The target is a Knr4/Smi1-like domain-containing protein from an unclassified Nostoc, and the sequence used here may be a single domain of it. The site is a largely hydrophobic surface formed by the target's C-terminal helices and neighbouring strands and loops.

Target sequence: MNDRENIQQYFRNLLEIIENQRPGYIALLKEGLLDDEIQNSITTHPIPEGLMAIYSCVKGYDLEIPKNFDFPTYLLPGYDLIQIDKVDSVINRLQNVHKNPDCWGWQPDMIPFLYGSGGDYYCVRTLSDDRSVVWTPKDDVLYIICQNIKDFILIVTECYKKEMLIFWMKIDIWNVIMI

Starting binder sequence: MTREELEAEVYEEFAKRALEFMKEAGVEDPEEIEEVLEFYREAAKEIVDEIDDLDDYGKRLTIRFLFLLAMR

Here is the predicted structure of the unmutated complex.
Amino acid sequence: MNDRENIQQYFRNLLEIIENQRPGYIALLKEGLLDDEIQNSITTHPIPEGLMAIYSCVKGYDLEIPKNFDFPTYLLPGYDLIQIDKVDSVINRLQNVHKNPDCWGWQPDMIPFLYGSGGDYYCVRTLSDDRSVVWTPKDDVLYIICQNIKDFILIVTECYKKEMLIFWMKIDIWNVIMI
Amino acid sequence: MTREELEAEVYEEFAKRALEFMKEAGVEDPEEIEEVLEFYREAAKEIVDEIDDLDDYGKRLTIRFLFLLAMR
Repeated sequence: MNDRENIQQYFRNLLEIIENQRPGYIALLKEGLLDDEIQNSITTHPIPEGLMAIYSCVKGYDLEIPKNFDFPTYLLPGYDLIQIDKVDSVINRLQNVHKNPDCWGWQPDMIPFLYGSGGDYYCVRTLSDDRSVVWTPKDDVLYIICQNIKDFILIVTECYKKEMLIFWMKIDIWNVIMI
Repeated sequence: MTREELEAEVYEEFAKRALEFMKEAGVEDPEEIEEVLEFYREAAKEIVDEIDDLDDYGKRLTIRFLFLLAMR
């Protein structure tokens, strides 16, 4: 089984864990796409195999759907998987907004795949020797999370299995201080 | 590395950020500051207990990931 097929299986396992905790989550993300459909949707960069794997499983969350506070839509607390047909428009907006490289974490070699309502993103780099997953705060330098999407999926899977994402929402420094 | 050593490292990282955040937010009451620090001391213990089954690589990535989620 090639690396792409392994990443697909890891992401399907993650989706099943989330679905068991939040029935209806997979349906919210819609049906995955064929490779040529994915390739036609993100035209600005070569698409890393990890993103091909993710979007072959699901289309993503439509950011235009109003939030239902009774049903969490996130892949990570505060972050939704970007529906694939919106990724190029997000890239174009980020390129236009972040023209001062000294003040911003976003770089043009990145593909955003998680959207934060505060204007920050999780992205993957598209360099031949660097497929790192990074977090790009709105007004700060980027933070490297891990070396690739496979490791990212596995870390998130562990957090769901251990129920640590609900725990860590409680320890969020804003919640601890402001409550 | 022992569990106690890892627990101390996690606490030190989270506590340092919590102190910076409280200073920026104007939290000055020593009793309130100590309550927050004790909260993160217990959180560090819970983190280390939960990740004990992971290898060293998995532990480091999980701690870094959770720190960025909680302490941003």

The binder is a three-helix minibinder of 72 residues. Below, positions up to 72 are the binder's, and all higher numbers are the target's. At the start, helices 1 and 2 cover the target's I171 to I177, helix 2 also reaches M164 and F167, and helix 3 lies against the strands and the helix bearing I155.

Structures and effects on binding all come from a prediction model, so they are presumably reasonable guesses, and none is a measurement. Each variant is built on the current lead, the best design so far, and compared with it.

## Variant 1: E50M and T62I

This variant is predicted to bind better than the starting design and becomes the current lead. On helix 2, M50 keeps the glutamate's backbone hydrogen bond to K162 and its contact with M164, and adds F167. On helix 3, T62 only grazes I155 and C159, whereas I62 rests against C159 and M164. Both edits put nonpolar side chains beside a hydrophobic patch, which probably explains the gain, though their shares cannot be separated.

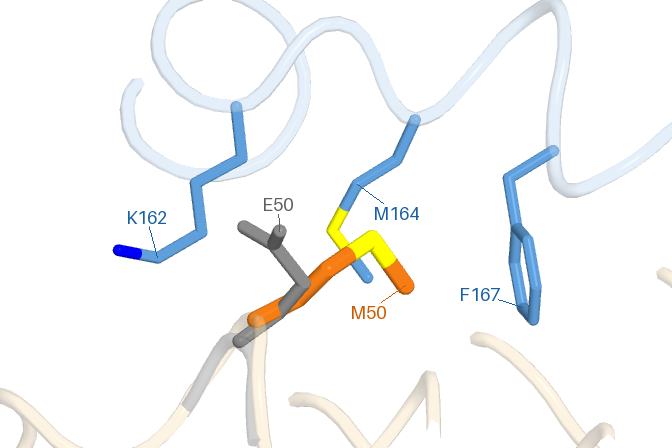
E50M with the target's K162, M164 and F167; in the close-ups, the old side chain is gray, the new one orange and target residues blue. Each close-up shows one of several predicted models, with close polar atoms joined by dashes; the text follows the consensus of the predictions, so the two can differ.

## Variant 2: F21A and V36I

The pair comes out ahead in the prediction, and both edits are kept. On helix 1, A21 retains the phenylalanine's contacts with I173 and W174 but gives up I177 and M178. On helix 2, I36 keeps V176 and loses I177. Elsewhere, F14 gains W168, A18 gains I173, and Y40 adds a hydrogen bond to the I173 backbone. Removing the ring may let this part of the target settle closer.

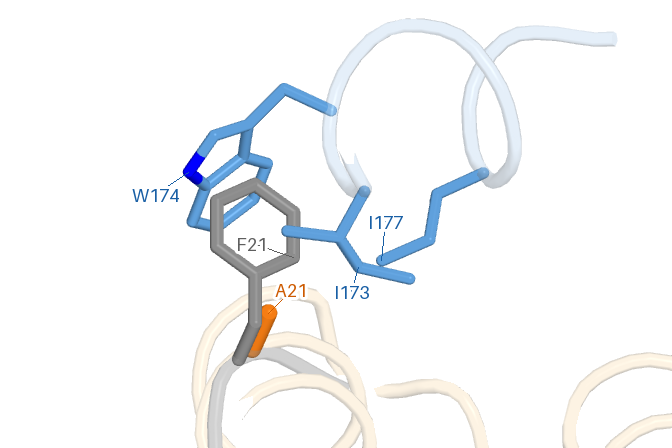
F21A with the target's I173, W174 and I177, the old binder overlaid on the new pose.

## Variant 3: V10I and A21F

Predicted binding is worse, so the current lead stands. Position 10, on helix 1, has no lasting target contact with either side chain. The restored F21 reaches I177 and M178 again, but A18 loses I173 and Y40 loses its hydrogen bond to that residue. This mirrors variant 2 and suggests that close approach to I173 matters more than the ring's reach, although V10I may contribute.

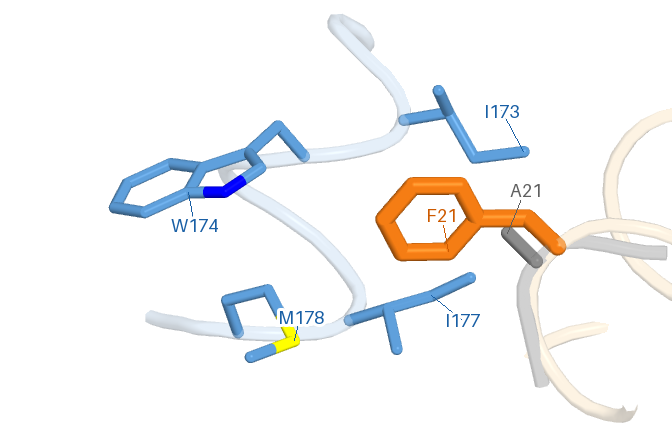
A21F with the target's I173, W174, I177 and M178, the old binder overlaid on the new pose.

## Variant 4: F39N and L66I

This variant falls far behind in the prediction. F39 on helix 2 covers I171 and V176, while the small, polar N39 touches only W174. On helix 3, I66 keeps M164 but loses the leucine's packing and backbone hydrogen bond with W168. Helix 1 also loses contacts with W168, I173 and W174. Either the missing aromatic ring or isoleucine's branching close to the backbone could be responsible.

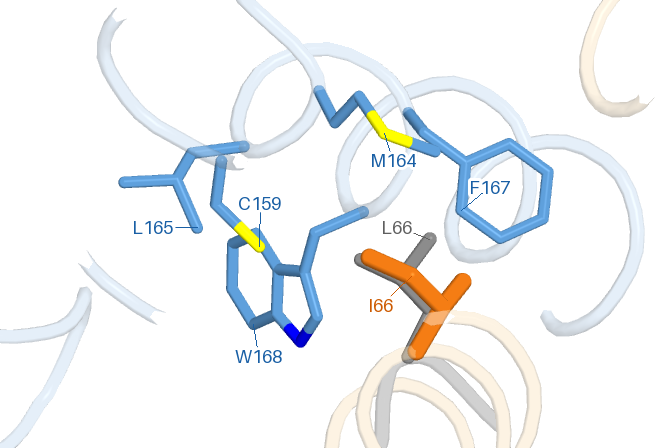
L66I with the target's C159, M164, L165, F167 and W168.

## Variant 5: A18F and Y40M

The model predicts much worse binding. On helix 1, the bulky F18 meets W174 and N175 in place of I173. On helix 2, Y40 lies against I171 and I173 and hydrogen bonds to the backbone of both, whereas M40 makes no sustained contact. Methionine lacks both ring and hydroxyl, and F18 may crowd the space where alanine fits.

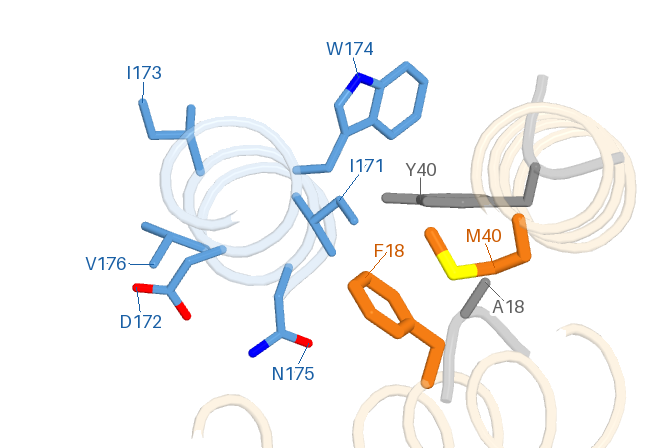
Y40M and A18F with the target's I171, D172, I173, W174, N175 and V176.

## Variant 6: L54Y and R72M

These edits come out behind in the prediction. In the loop before helix 3, Y54 keeps the contact with E158, adds a hydrogen bond to it and reaches K162. At the binder's C-terminus, M72 rests on W135, which arginine only brushes. These local gains do not explain the result, but F14 loses W168 and I171, and A18 loses I173, which may outweigh them.

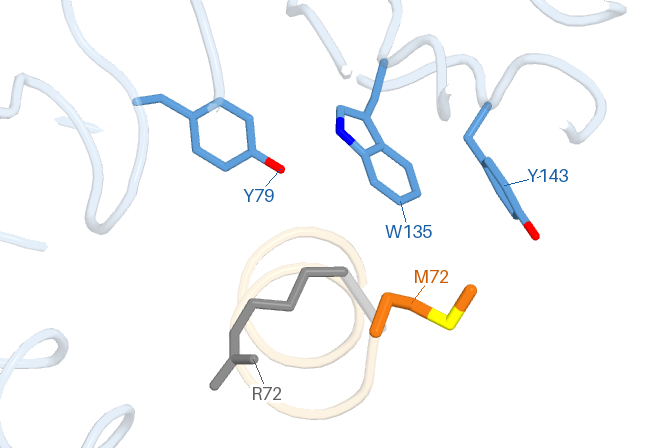
R72M with the target's Y79, W135 and Y143.

## Variant 7: A25E and I36T

The variant is predicted to bind worse. On helix 1, E25 lies along W174, I177 and M178, where alanine has little reach. T36, smaller and more polar than isoleucine, retains only a glancing contact with V176. Poorer cover of that valine is a plausible cost, though the glutamate's effect is not isolated.

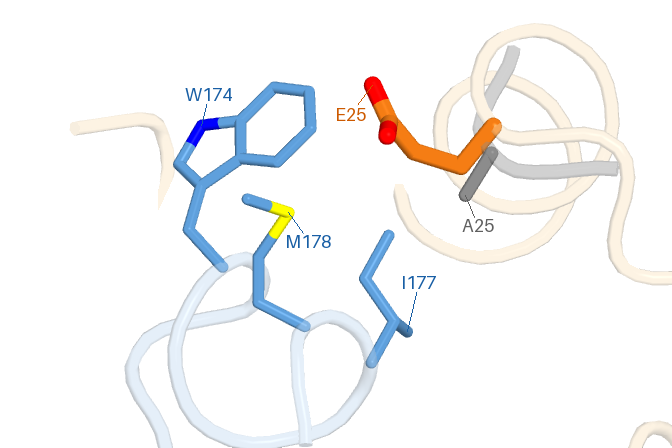
A25E with the target's W174, I177 and M178, the old binder overlaid on the new pose.

## Variant 8: E24D and R72Q

Predicted binding is about the same, and neither edit is kept. Shortening E24 on helix 1 removes a marginal contact with W174. Q72 sits against Y79, Y122 and W135 and hydrogen bonds to Y122, much more than arginine does. The flat result suggests that contacts at the chain's end add little, unless the two edits cancel.

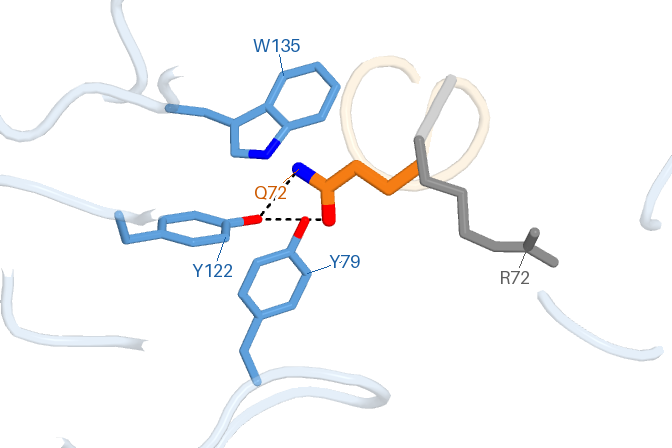
R72Q with the target's Y79, Y122 and W135.

## Variant 9: G58M and A70S

This pair is predicted to bind better and gives the new current lead. Both edits are on helix 3. M58 covers L154 and I155, which glycine leaves untouched, and methionine generally suits a helix better. S70 hydrogen bonds to W168, which alanine only skims. Either gain could offset the lost contacts of I62 with C159 and L66 with M164.

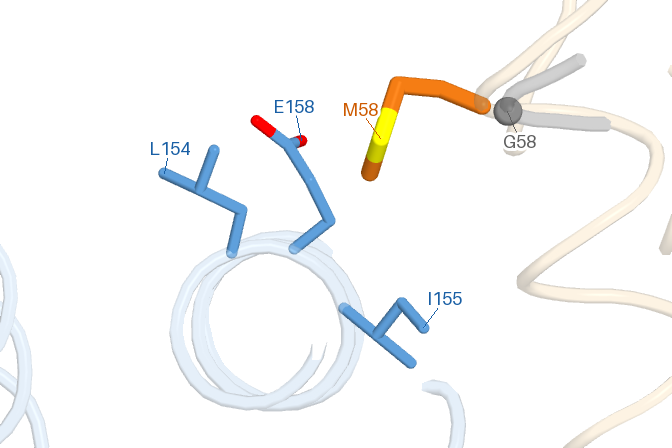
G58M with the target's L154, I155 and E158.

## Variant 10: A25E and R64K

In the prediction, this combination comes out behind. E25 keeps W174 and adds I177, while K64 on helix 3 preserves arginine's hydrogen bond to the I144 backbone. The edited positions offer no clear explanation. Elsewhere, S70 loses its hydrogen bond to W168, I47 loses M164 and E24 loses W174.

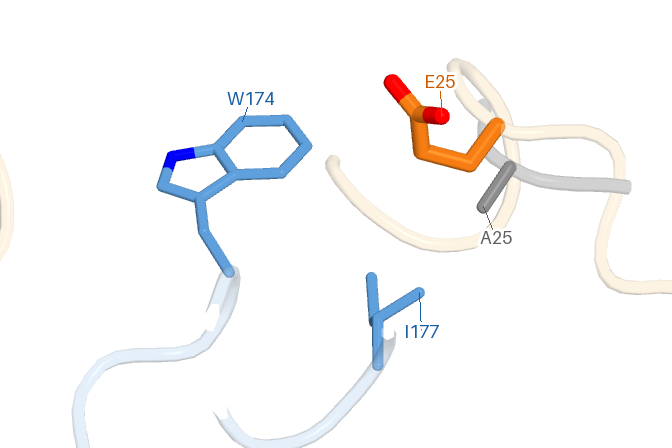
A25E with the target's W174 and I177.

## Variant 11: E32R and L68I

Binding is predicted to be worse. On helix 2, E32 hardly reaches I179, whereas R32 hydrogen bonds to the backbone of V176 and I177. On helix 3, I68 keeps Y143 and I145 and adds W135. However, I47 loses M164 and W168, and L66 loses its backbone hydrogen bond to W168. Gains at the edges may come at the expense of the centre.

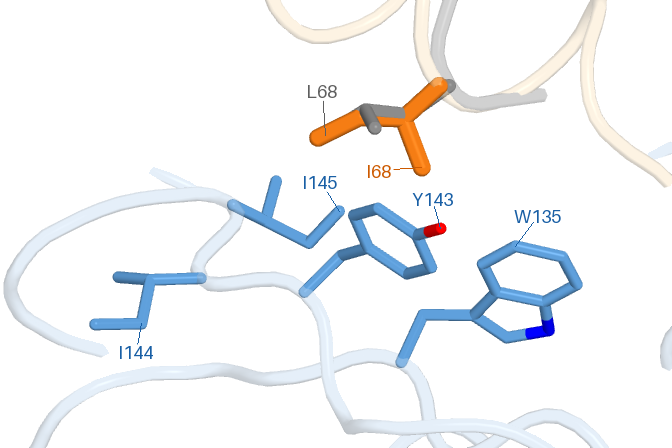
L68I with the target's W135, Y143, I144 and I145.

## Variant 12: I36V and I51W

The prediction puts this variant far behind. V36 touches W174 instead of V176. Late in helix 2, I51 sits against M164, but W51 finds no stable contact, and I62 loses M164 too. Since the starting design accommodates valine at 36, the likelier cause is a tryptophan too large for its space.

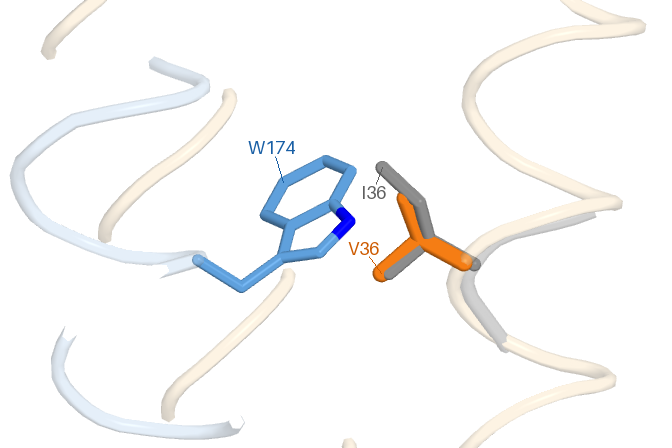
I36V with the target's W174, the old binder overlaid on the new pose.

## Variant 13: M50V and L54K

This variant is predicted to bind worse. V50 touches K162 and M164 but lacks methionine's contact with F167 and its backbone hydrogen bond to K162. K54 forms a salt bridge with E158 while losing leucine's contact with K162. A probably exposed charge pair may not repay the loss of a long nonpolar side chain.

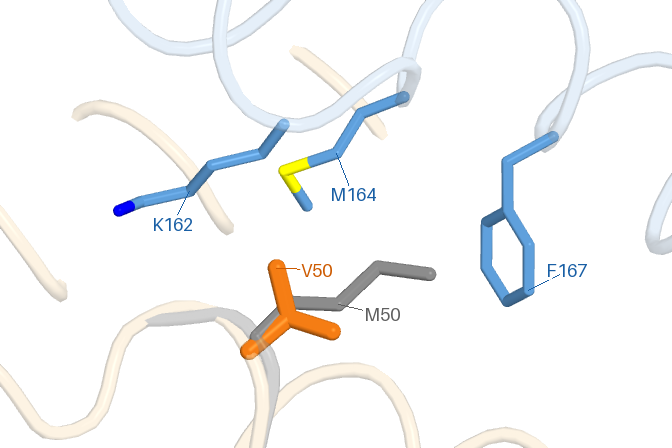
M50V with the target's K162, M164 and F167.

## Variant 14: A21M and F65N

Predicted binding is far worse. M21 holds neither of alanine's contacts, I173 and W174. On helix 3, F65 fills a pocket lined by L76, Y122, I155 and C159, whereas N65 touches only I145 and hydrogen bonds to its backbone. Emptying that pocket is probably costly, though position 21 also loses its hold.

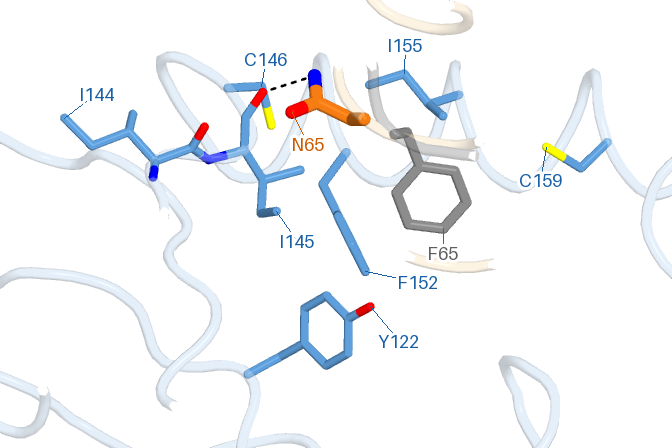
F65N with the target's Y122, I144, I145, C146, F152, I155 and C159.

## Variant 15: A25E, I47A and M71K

The variant comes out ahead in the prediction and becomes the current lead. E25 again adds I177, and K71, near the C-terminus, keeps methionine's contacts with W135 and Y143. On helix 2, A47 keeps F167 but gives up M164 and W168, while A43 gains I171 and L66 gains C159 and M164. Trimming position 47 may let its neighbours fit more closely. A25E also appears in two variants that fall behind, so its own value is unclear.

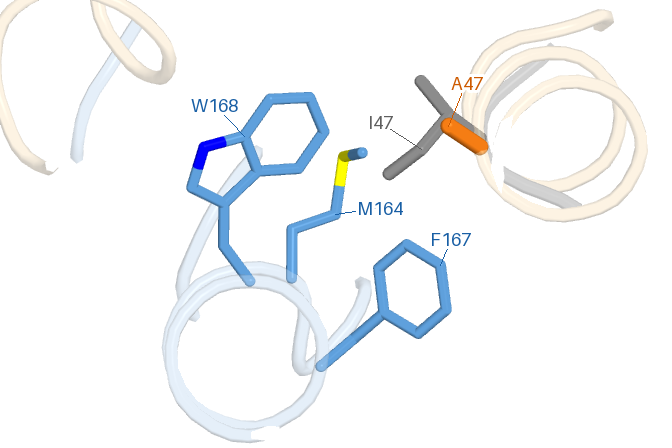
I47A with the target's M164, F167 and W168.

## Variant 16: E25R, I36Y and Y40P

These edits are predicted to bind worse. R25 trades W174 and I177 for I179 and a hydrogen bond to the V176 backbone. Y36 meets W174 and I179 and hydrogen bonds to the M178 backbone, where isoleucine makes only light contacts. P40 touches W174 but loses all of tyrosine's interactions with I171 and I173, and proline tends to disrupt helices. The contacts shift toward the target's tip, apparently a poor exchange.

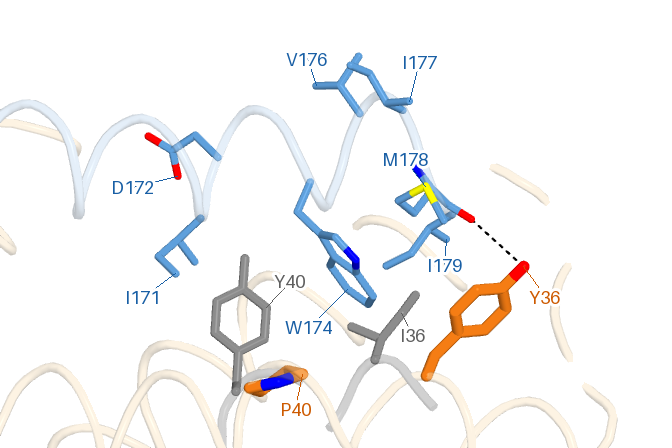
Y40P and I36Y with the target's I171, D172, W174, V176, I177, M178 and I179.

## The best design

Variant 15 is the best overall. It carries F21A, A25E, V36I, I47A, E50M, G58M, T62I, A70S and M71K, and is predicted to bind far better than the start, with a confidently modelled interface.

Final sequence: MTREELEAEVYEEFAKRALEAMKEEGVEDPEEIEEILEFYREAAKEAVDMIDDLDDYMKRLIIRFLFLLSKR

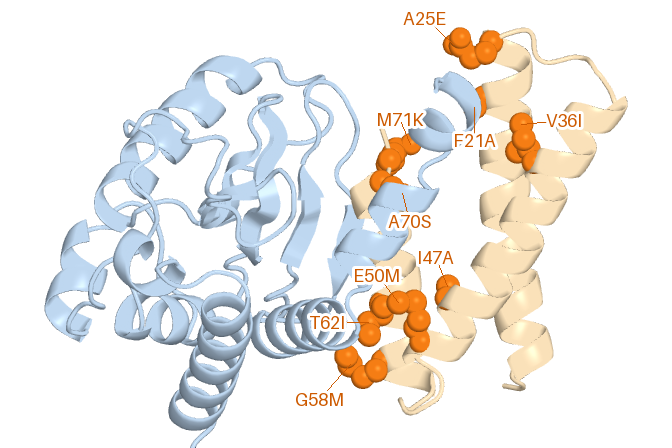
The final complex, with the target pale blue, the binder pale orange and side chains that differ from the start as orange spheres.

## What the predictions favor

Because edits come in groups, these preferences are inferences. The predictions favor aromatic anchors on the binder: F65 in the pocket by L76, Y122, I155 and C159, F39 over I171 and V176, and Y40 hydrogen bonding to the I171 and I173 backbone.

Around them, nonpolar side chains suit the target's helices: M50 and I51 at M164, M58 and I62 at I155, and L66 at C159, M164 and W168. Alanine at 18, 21 and 47 appears to leave room for a close fit. The polar contacts retained include S70 with W168, R64 with the I144 backbone, Y57 with D151 and D53 with K162.

The predictions argue against replacing the aromatic anchors, adding bulk at 18, 21 or 51, and shortening 50. Extra contacts from 32, 54 or 72 bring no predicted gain in these variants, and seem a poor trade wherever the hold on the target's W168, I171 or I173 loosens.